Side-chain changes in a minibinder against a Paenibacillus acyl carrier protein

The target, an acyl carrier protein from Paenibacillus: MDPSQQIRELIIEVTKLEQDTPFSPDLPLSELGLHSMRVVELIVKLETAFDIEISDDVTVEDFQTLQHIISLVEGILNE

The starting binder, of 73 residues: SDEEEYAESAVEGMEEAAEVITDPEDLKSLLKYVKIAINLLEEEADEGDEFAKYIIERLEPLEEELIEKLAAA

Modelled complex:
Amino acid sequence: MDPSQQIRELIIEVTKLEQDTPFSPDLPLSELGLHSMRVVELIVKLETAFDIEISDDVTVEDFQTLQHIISLVEGILNE
Amino acid sequence: SDEEEYAESAVEGMEEAAEVITDPEDLKSLLKYVKIAINLLEEEADEGDEFAKYIIERLEPLEEELIEKLAAA
């Protein structure tokens, strides 16, 4: 499965949105309710889903939009 | 609010996990998530979010506890 679709599904799960909720890859995820502690939950789920280790130096900007998260995950996967 | 209740519940979960986890690798993972939580909340606290400051004040002692447990392991 395309990483972007899997990441989208995890964001929907963490924010308690309805399945298949559409949103732009450029939409600020804070508008969907993705705030600090939910980001931590999302990080745990991303690490499990992609079998990766996300560094403890991540910033608010890394989780600002779906596109930012895709770039983060793909960057780690291509190491 | 729902976000504040979520954050409280998440911090409680981290505190409870710190009391029962003994495996060093699991302790390192928990410490990592606590550090990330503090880092993300600091931006909100710097902008004046009093709830973010409150959560950081709970997480900082937890971070210190986890560091000490890892040093002893």

The site has a hydrophobic middle, including target Met37, Val40, Ile43 and Val44, bordered by charged residues. The binder's first helix lies against target His35, Met37, Arg38 and Glu41. Its second crosses the middle and meets target Ser36, Glu47 and the stretch from Ile54 to Val60.

All structures and outcomes here come from computational prediction, and none from experiment. Each mutant is compared with its parent, the best design so far, and its changes are carried forward only if it scores higher.

1. Aspartate in place of Glu3, with lysine in place of Tyr6, gives a predicted loss. Both new first-helix residues form salt bridges, but the ring's packing against target Met37 and Arg38 is gone. The lysine also sits near target Lys16 and Arg38, which probably repel it.

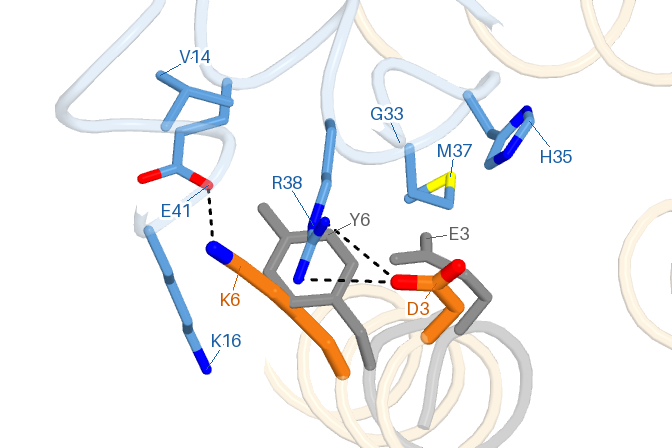
Binder Asp3 and Lys6 (orange) over the old side chains (gray), with target Lys16, Arg38 and Glu41 (blue). These views use one predicted model apiece and draw its polar contacts as dashes; the discussion ignores those that don't recur across predictions.

2. Serine in place of Ala7, with valine in place of Glu43, scores above the parent and replaces it. The positions still touch target Met37 and Val60 respectively, and binder Leu40 gains target Ser36. Valine plausibly suits a nonpolar neighbor better than glutamate does, although neither change is isolated.

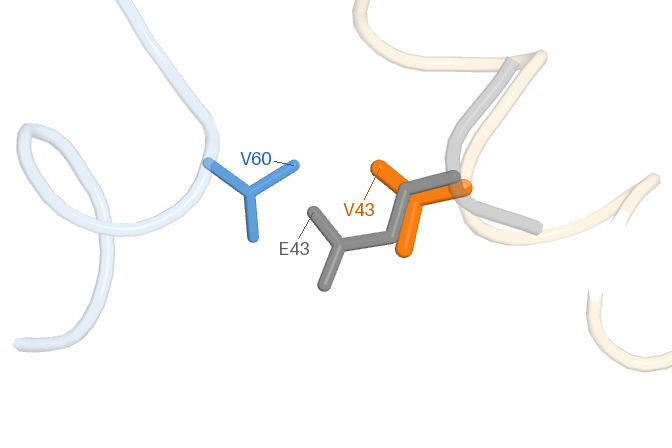
Valine in place of Glu43, beside target Val60.

3. Valine in place of Tyr33 and serine in place of Asn39, both on the second helix, are computed to be unfavorable. The tyrosine spans target Val40, Val44 and Glu47, hydrogen-bonding to the last, whereas valine reaches only Val40. Position 39 makes little contact either way, so the missing ring is the likelier cause.

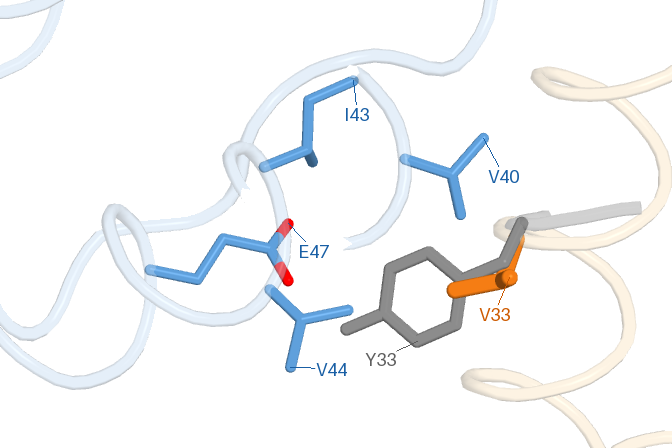
Valine in place of Tyr33, with target Val40, Val44 and Glu47.

4. Aspartate in place of Tyr33, with valine in place of Ile36, brings a large predicted loss. Position 33 again loses target Val44 and Glu47, and position 36 no longer reaches target Ile43. A carboxylate against target Val40 may compound the thinner packing.

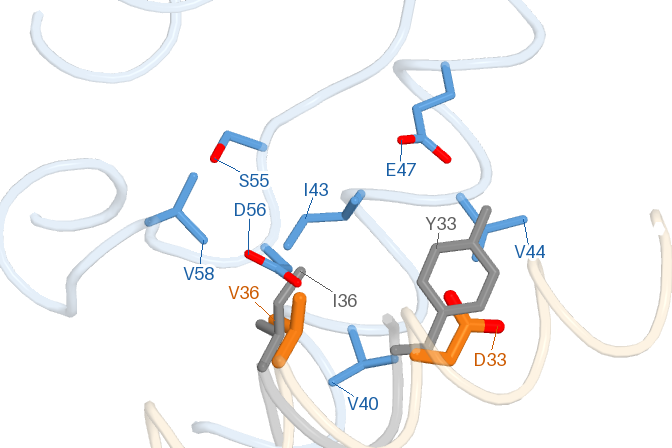
New binder Asp33 and Val36, with target Val40, Ile43 and Glu47.

5. With arginine in place of Glu3 and tyrosine in place of Ser29, the mutant is predicted to bind better and becomes the parent. Position 3 gives up its salt bridge to target Arg38, but binder Asp2 takes it over. Tyr29 hydrogen-bonds to target Glu53, where serine had no stable partner. Either change could be responsible.

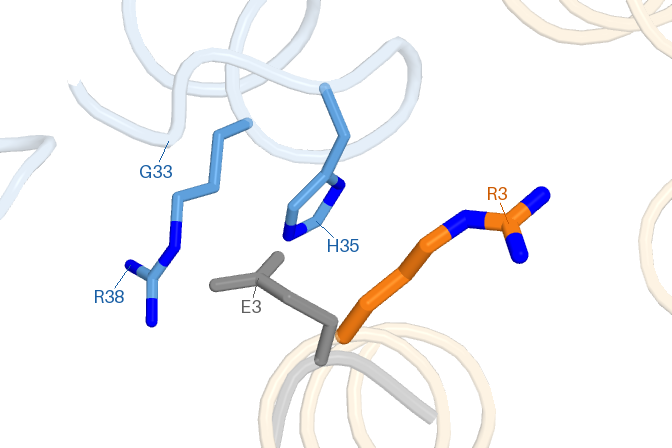
Arginine in place of Glu3, near target His35 and Arg38.

6. Glutamate in place of Met14, with valine in place of Leu40, scores far below the parent. Position 14 now only grazes target Met37, which binder Ser7 also leaves, and position 40 trades target Thr59 for Ser36. New hydrogen bonds to target Ser36 apparently cannot offset the disturbed hydrophobic packing.

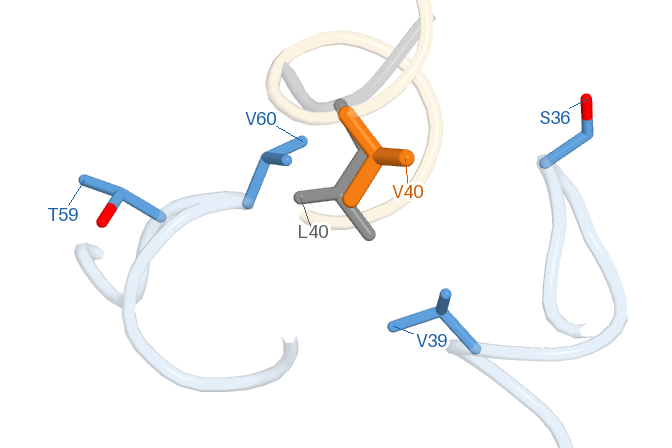
Valine in place of Leu40, among target Ser36, Val39, Thr59 and Val60.

7. A predicted loss follows from alanine in place of Ser7 and glutamate in place of Asn39. The restored alanine still rests on target Met37, the glutamate scarcely meets the target, and binder Leu40 loses target Thr59. These contacts explain little, though an acid may be unwelcome near target Asp56.

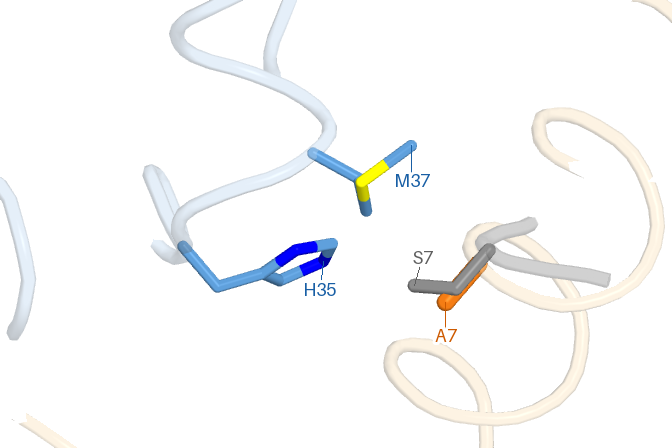
Alanine in place of Ser7, with target His35 and Met37.

8. Valine in place of Met14 and glutamine in place of Leu40 are computed to be strongly unfavorable. Target Met37 loses both position 14 and binder Ser7. Gln40 gains a backbone hydrogen bond but sets a polar amide against target Val39 and Val60, which probably prefer hydrocarbon.

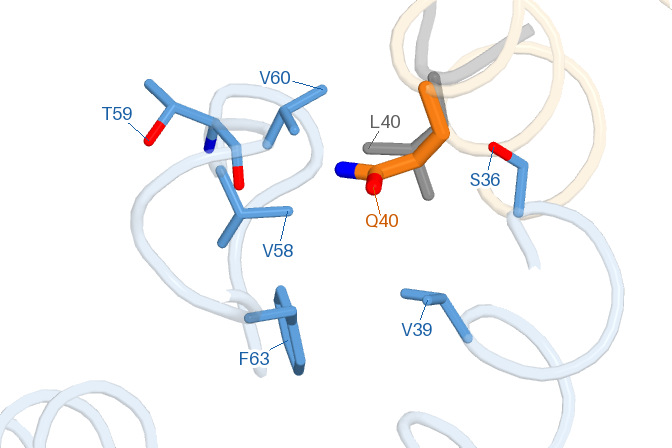
Glutamine in place of Leu40, among target Ser36, Val39 and Val60.

9. The mutant with arginine in place of Tyr6 and phenylalanine in place of Tyr29 is predicted to bind far worse. Like lysine earlier, arginine pairs with target Glu41 but leaves Met37 and approaches the target's positive Lys16 and Arg38. Phenylalanine, lacking a hydroxyl, forfeits the hydrogen bond to target Glu53. Both changes may contribute.

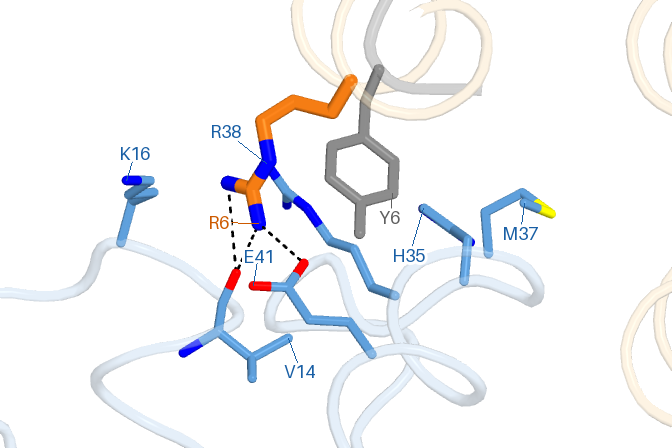
Arginine in place of Tyr6, with target Lys16, Arg38 and Glu41.

10. Tryptophan in place of Asp2, with threonine in place of Ile36, produces a large predicted loss. The salt bridge to target Arg38 disappears, and the smaller, more polar threonine merely brushes target Ile43, Asp56 and Val58. Binder Tyr33 loses packing too, suggesting that Ile36 helps seat it.

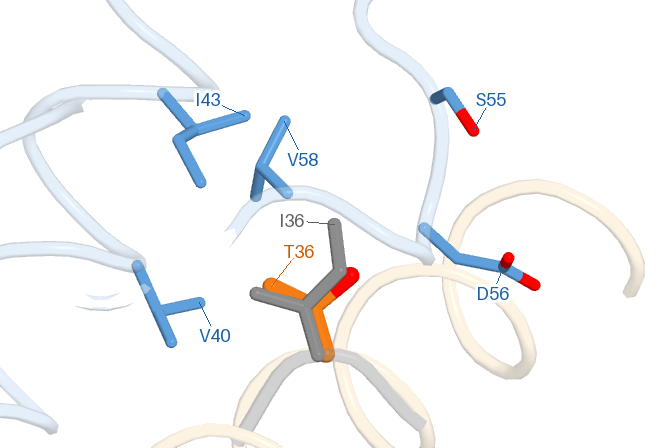
Threonine in place of Ile36, with target Ile43, Asp56 and Val58.

11. Arginine in place of Met14, with methionine in place of Lys32, scores far below the parent. In the parent, Met14 covers target Met37, while Lys32 bonds to target Glu47 and the Ile54 backbone. The mutant cannot be placed reliably, so the loss of these interactions is only a plausible explanation.

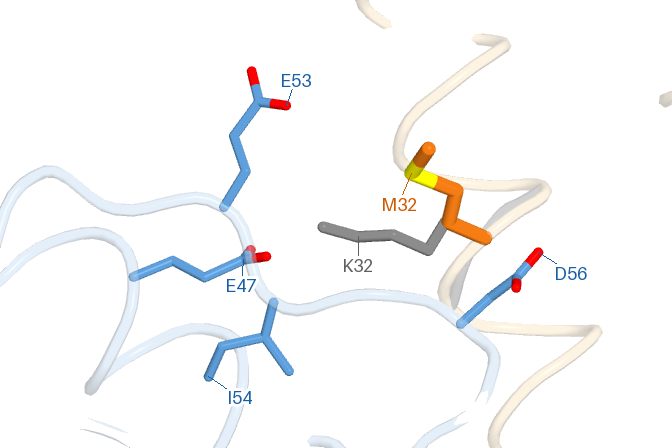
Methionine in place of Lys32, laid onto the parent's pose, with target Glu47, Ile54 and Asp56.

12. Glutamate in place of Asp2, with lysine in place of Asn39, gives a predicted gain and a new parent. Glu2 keeps the bridge to target Arg38 and adds a hydrogen bond to target His35. Lys39 bonds to the target backbone at Asp56 and Val58, while binder Lys35 now pairs with that aspartate. Longer reach may help at both positions.

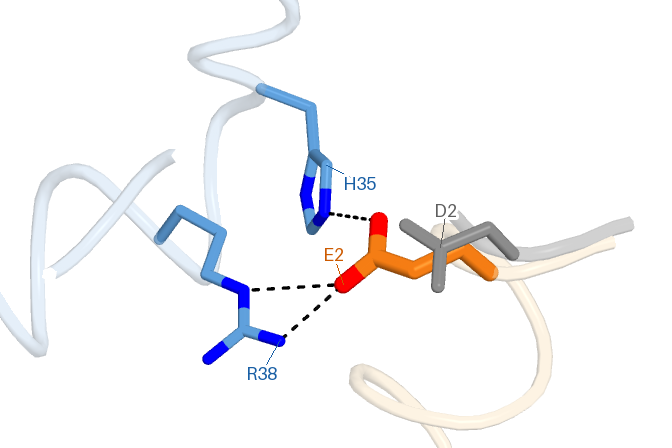
Glutamate in place of Asp2, with target His35 and Arg38.

13. Glutamate in place of Lys32 and isoleucine in place of Leu41 are computed to be highly unfavorable. Position 41 still touches target Ser36, so the charge reversal probably dominates. Position 32 loses its bonds to target Glu47 and Ile54 and presents a negative charge to target Asp56, whose bridge to binder Lys35 breaks.

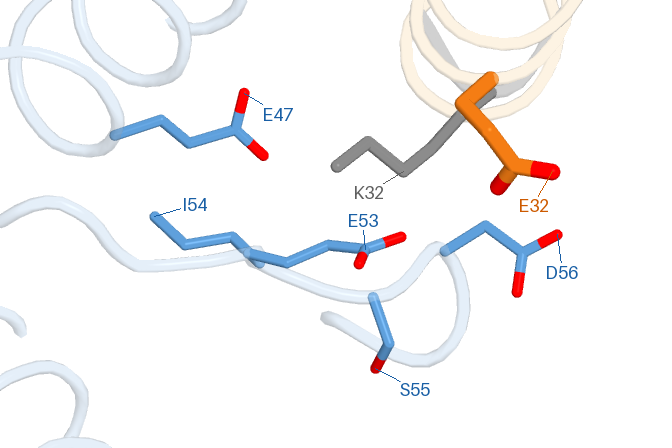
Glutamate in place of Lys32, with target Glu47, Ile54 and Asp56.

14. With asparagine in place of Tyr6 and tryptophan in place of Tyr29, the mutant scores below the parent. Asparagine retains target His35 but loses Met37, Arg38 and Glu41. Tryptophan adds contact with target Glu47, seemingly too little to compensate.

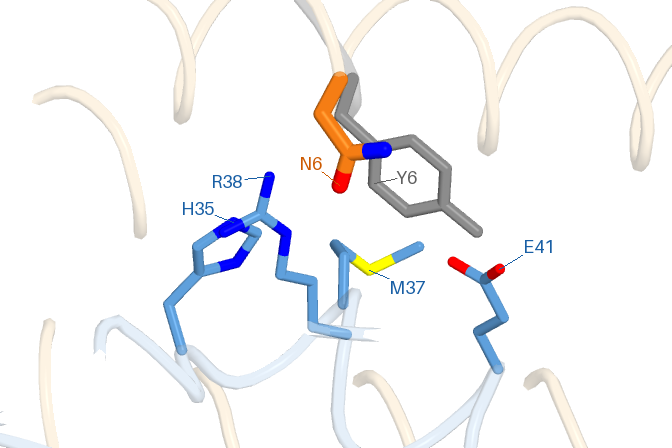
Asparagine in place of Tyr6, with target His35, Met37, Arg38 and Glu41.

15. Leucine in place of Ser7, with glutamine in place of Tyr33, yields a large predicted loss. Glutamine keeps target Val40 and Val44 but loses Glu47. Leucine still meets target Met37, yet binder Glu2, Arg3 and Tyr6 all leave target His35, perhaps because its bulk shifts the first helix.

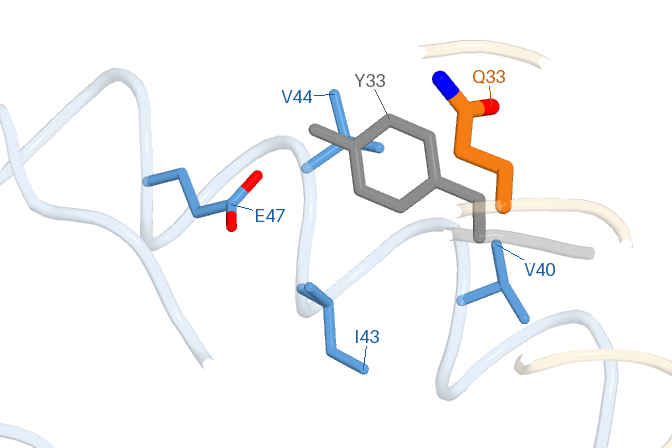
Glutamine in place of Tyr33, with target Val40, Val44 and Glu47.

16. The mutant with threonine in place of both Glu2 and Arg3 is predicted to bind worse. Thr3 still touches target His35, but Thr2 appears too short to bond to it and has no charge to pair with target Arg38. Binder Tyr6 and Ala37 also lose some packing.

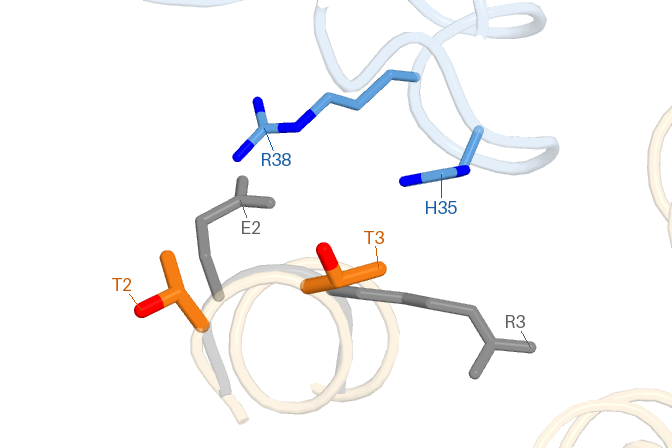
Threonines in place of Glu2 and Arg3, with target His35 and Arg38.

The best design is mutant 12, which scores far above the start and has a confidently predicted interface. It carries Glu2, Arg3, Ser7, Tyr29, Lys39 and Val43, accumulated through mutants 2, 5 and 12.

Its sequence: SEREEYSESAVEGMEEAAEVITDPEDLKYLLKYVKIAIKLLEVEADEGDEFAKYIIERLEPLEEELIEKLAAA

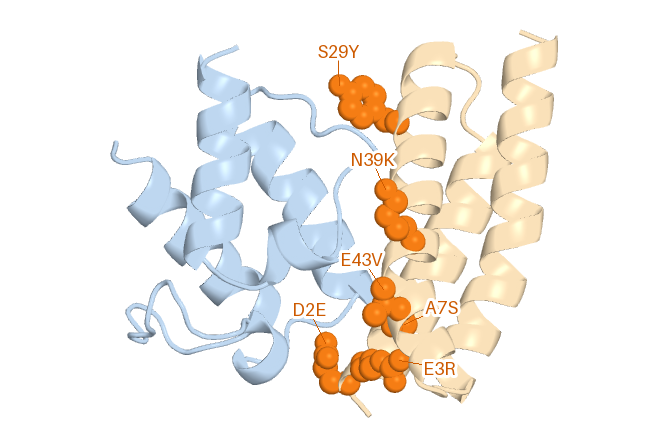
The final complex, with the target pale blue, the binder pale orange and side chains that differ from the start as orange spheres.

Because the changes come in pairs, preferences at single positions remain inferences. At the center, the predictions favor sizeable hydrophobic side chains: binder Met14 on target Met37, binder Ile36 on target Ile43 and Val58, and binder Leu40 on target Val39 and Val60. Tyrosines at binder positions 6 and 33 combine broad packing with hydrogen bonds to target Glu41 and Glu47 respectively.

Around the edge, the predictions favor lysines at binder positions 32, 35 and 39, facing target Glu47 and the acidic loop around Asp56, and glutamate at position 2, facing target His35 and Arg38. A small serine at 7, tyrosine at 29 and valine at 43 also accompany predicted gains. The predictions disfavor shorter or polar replacements in the hydrophobic center, removal of the ring at 6 or 33, positive charge at 6, and negative charge facing the target's acidic loop.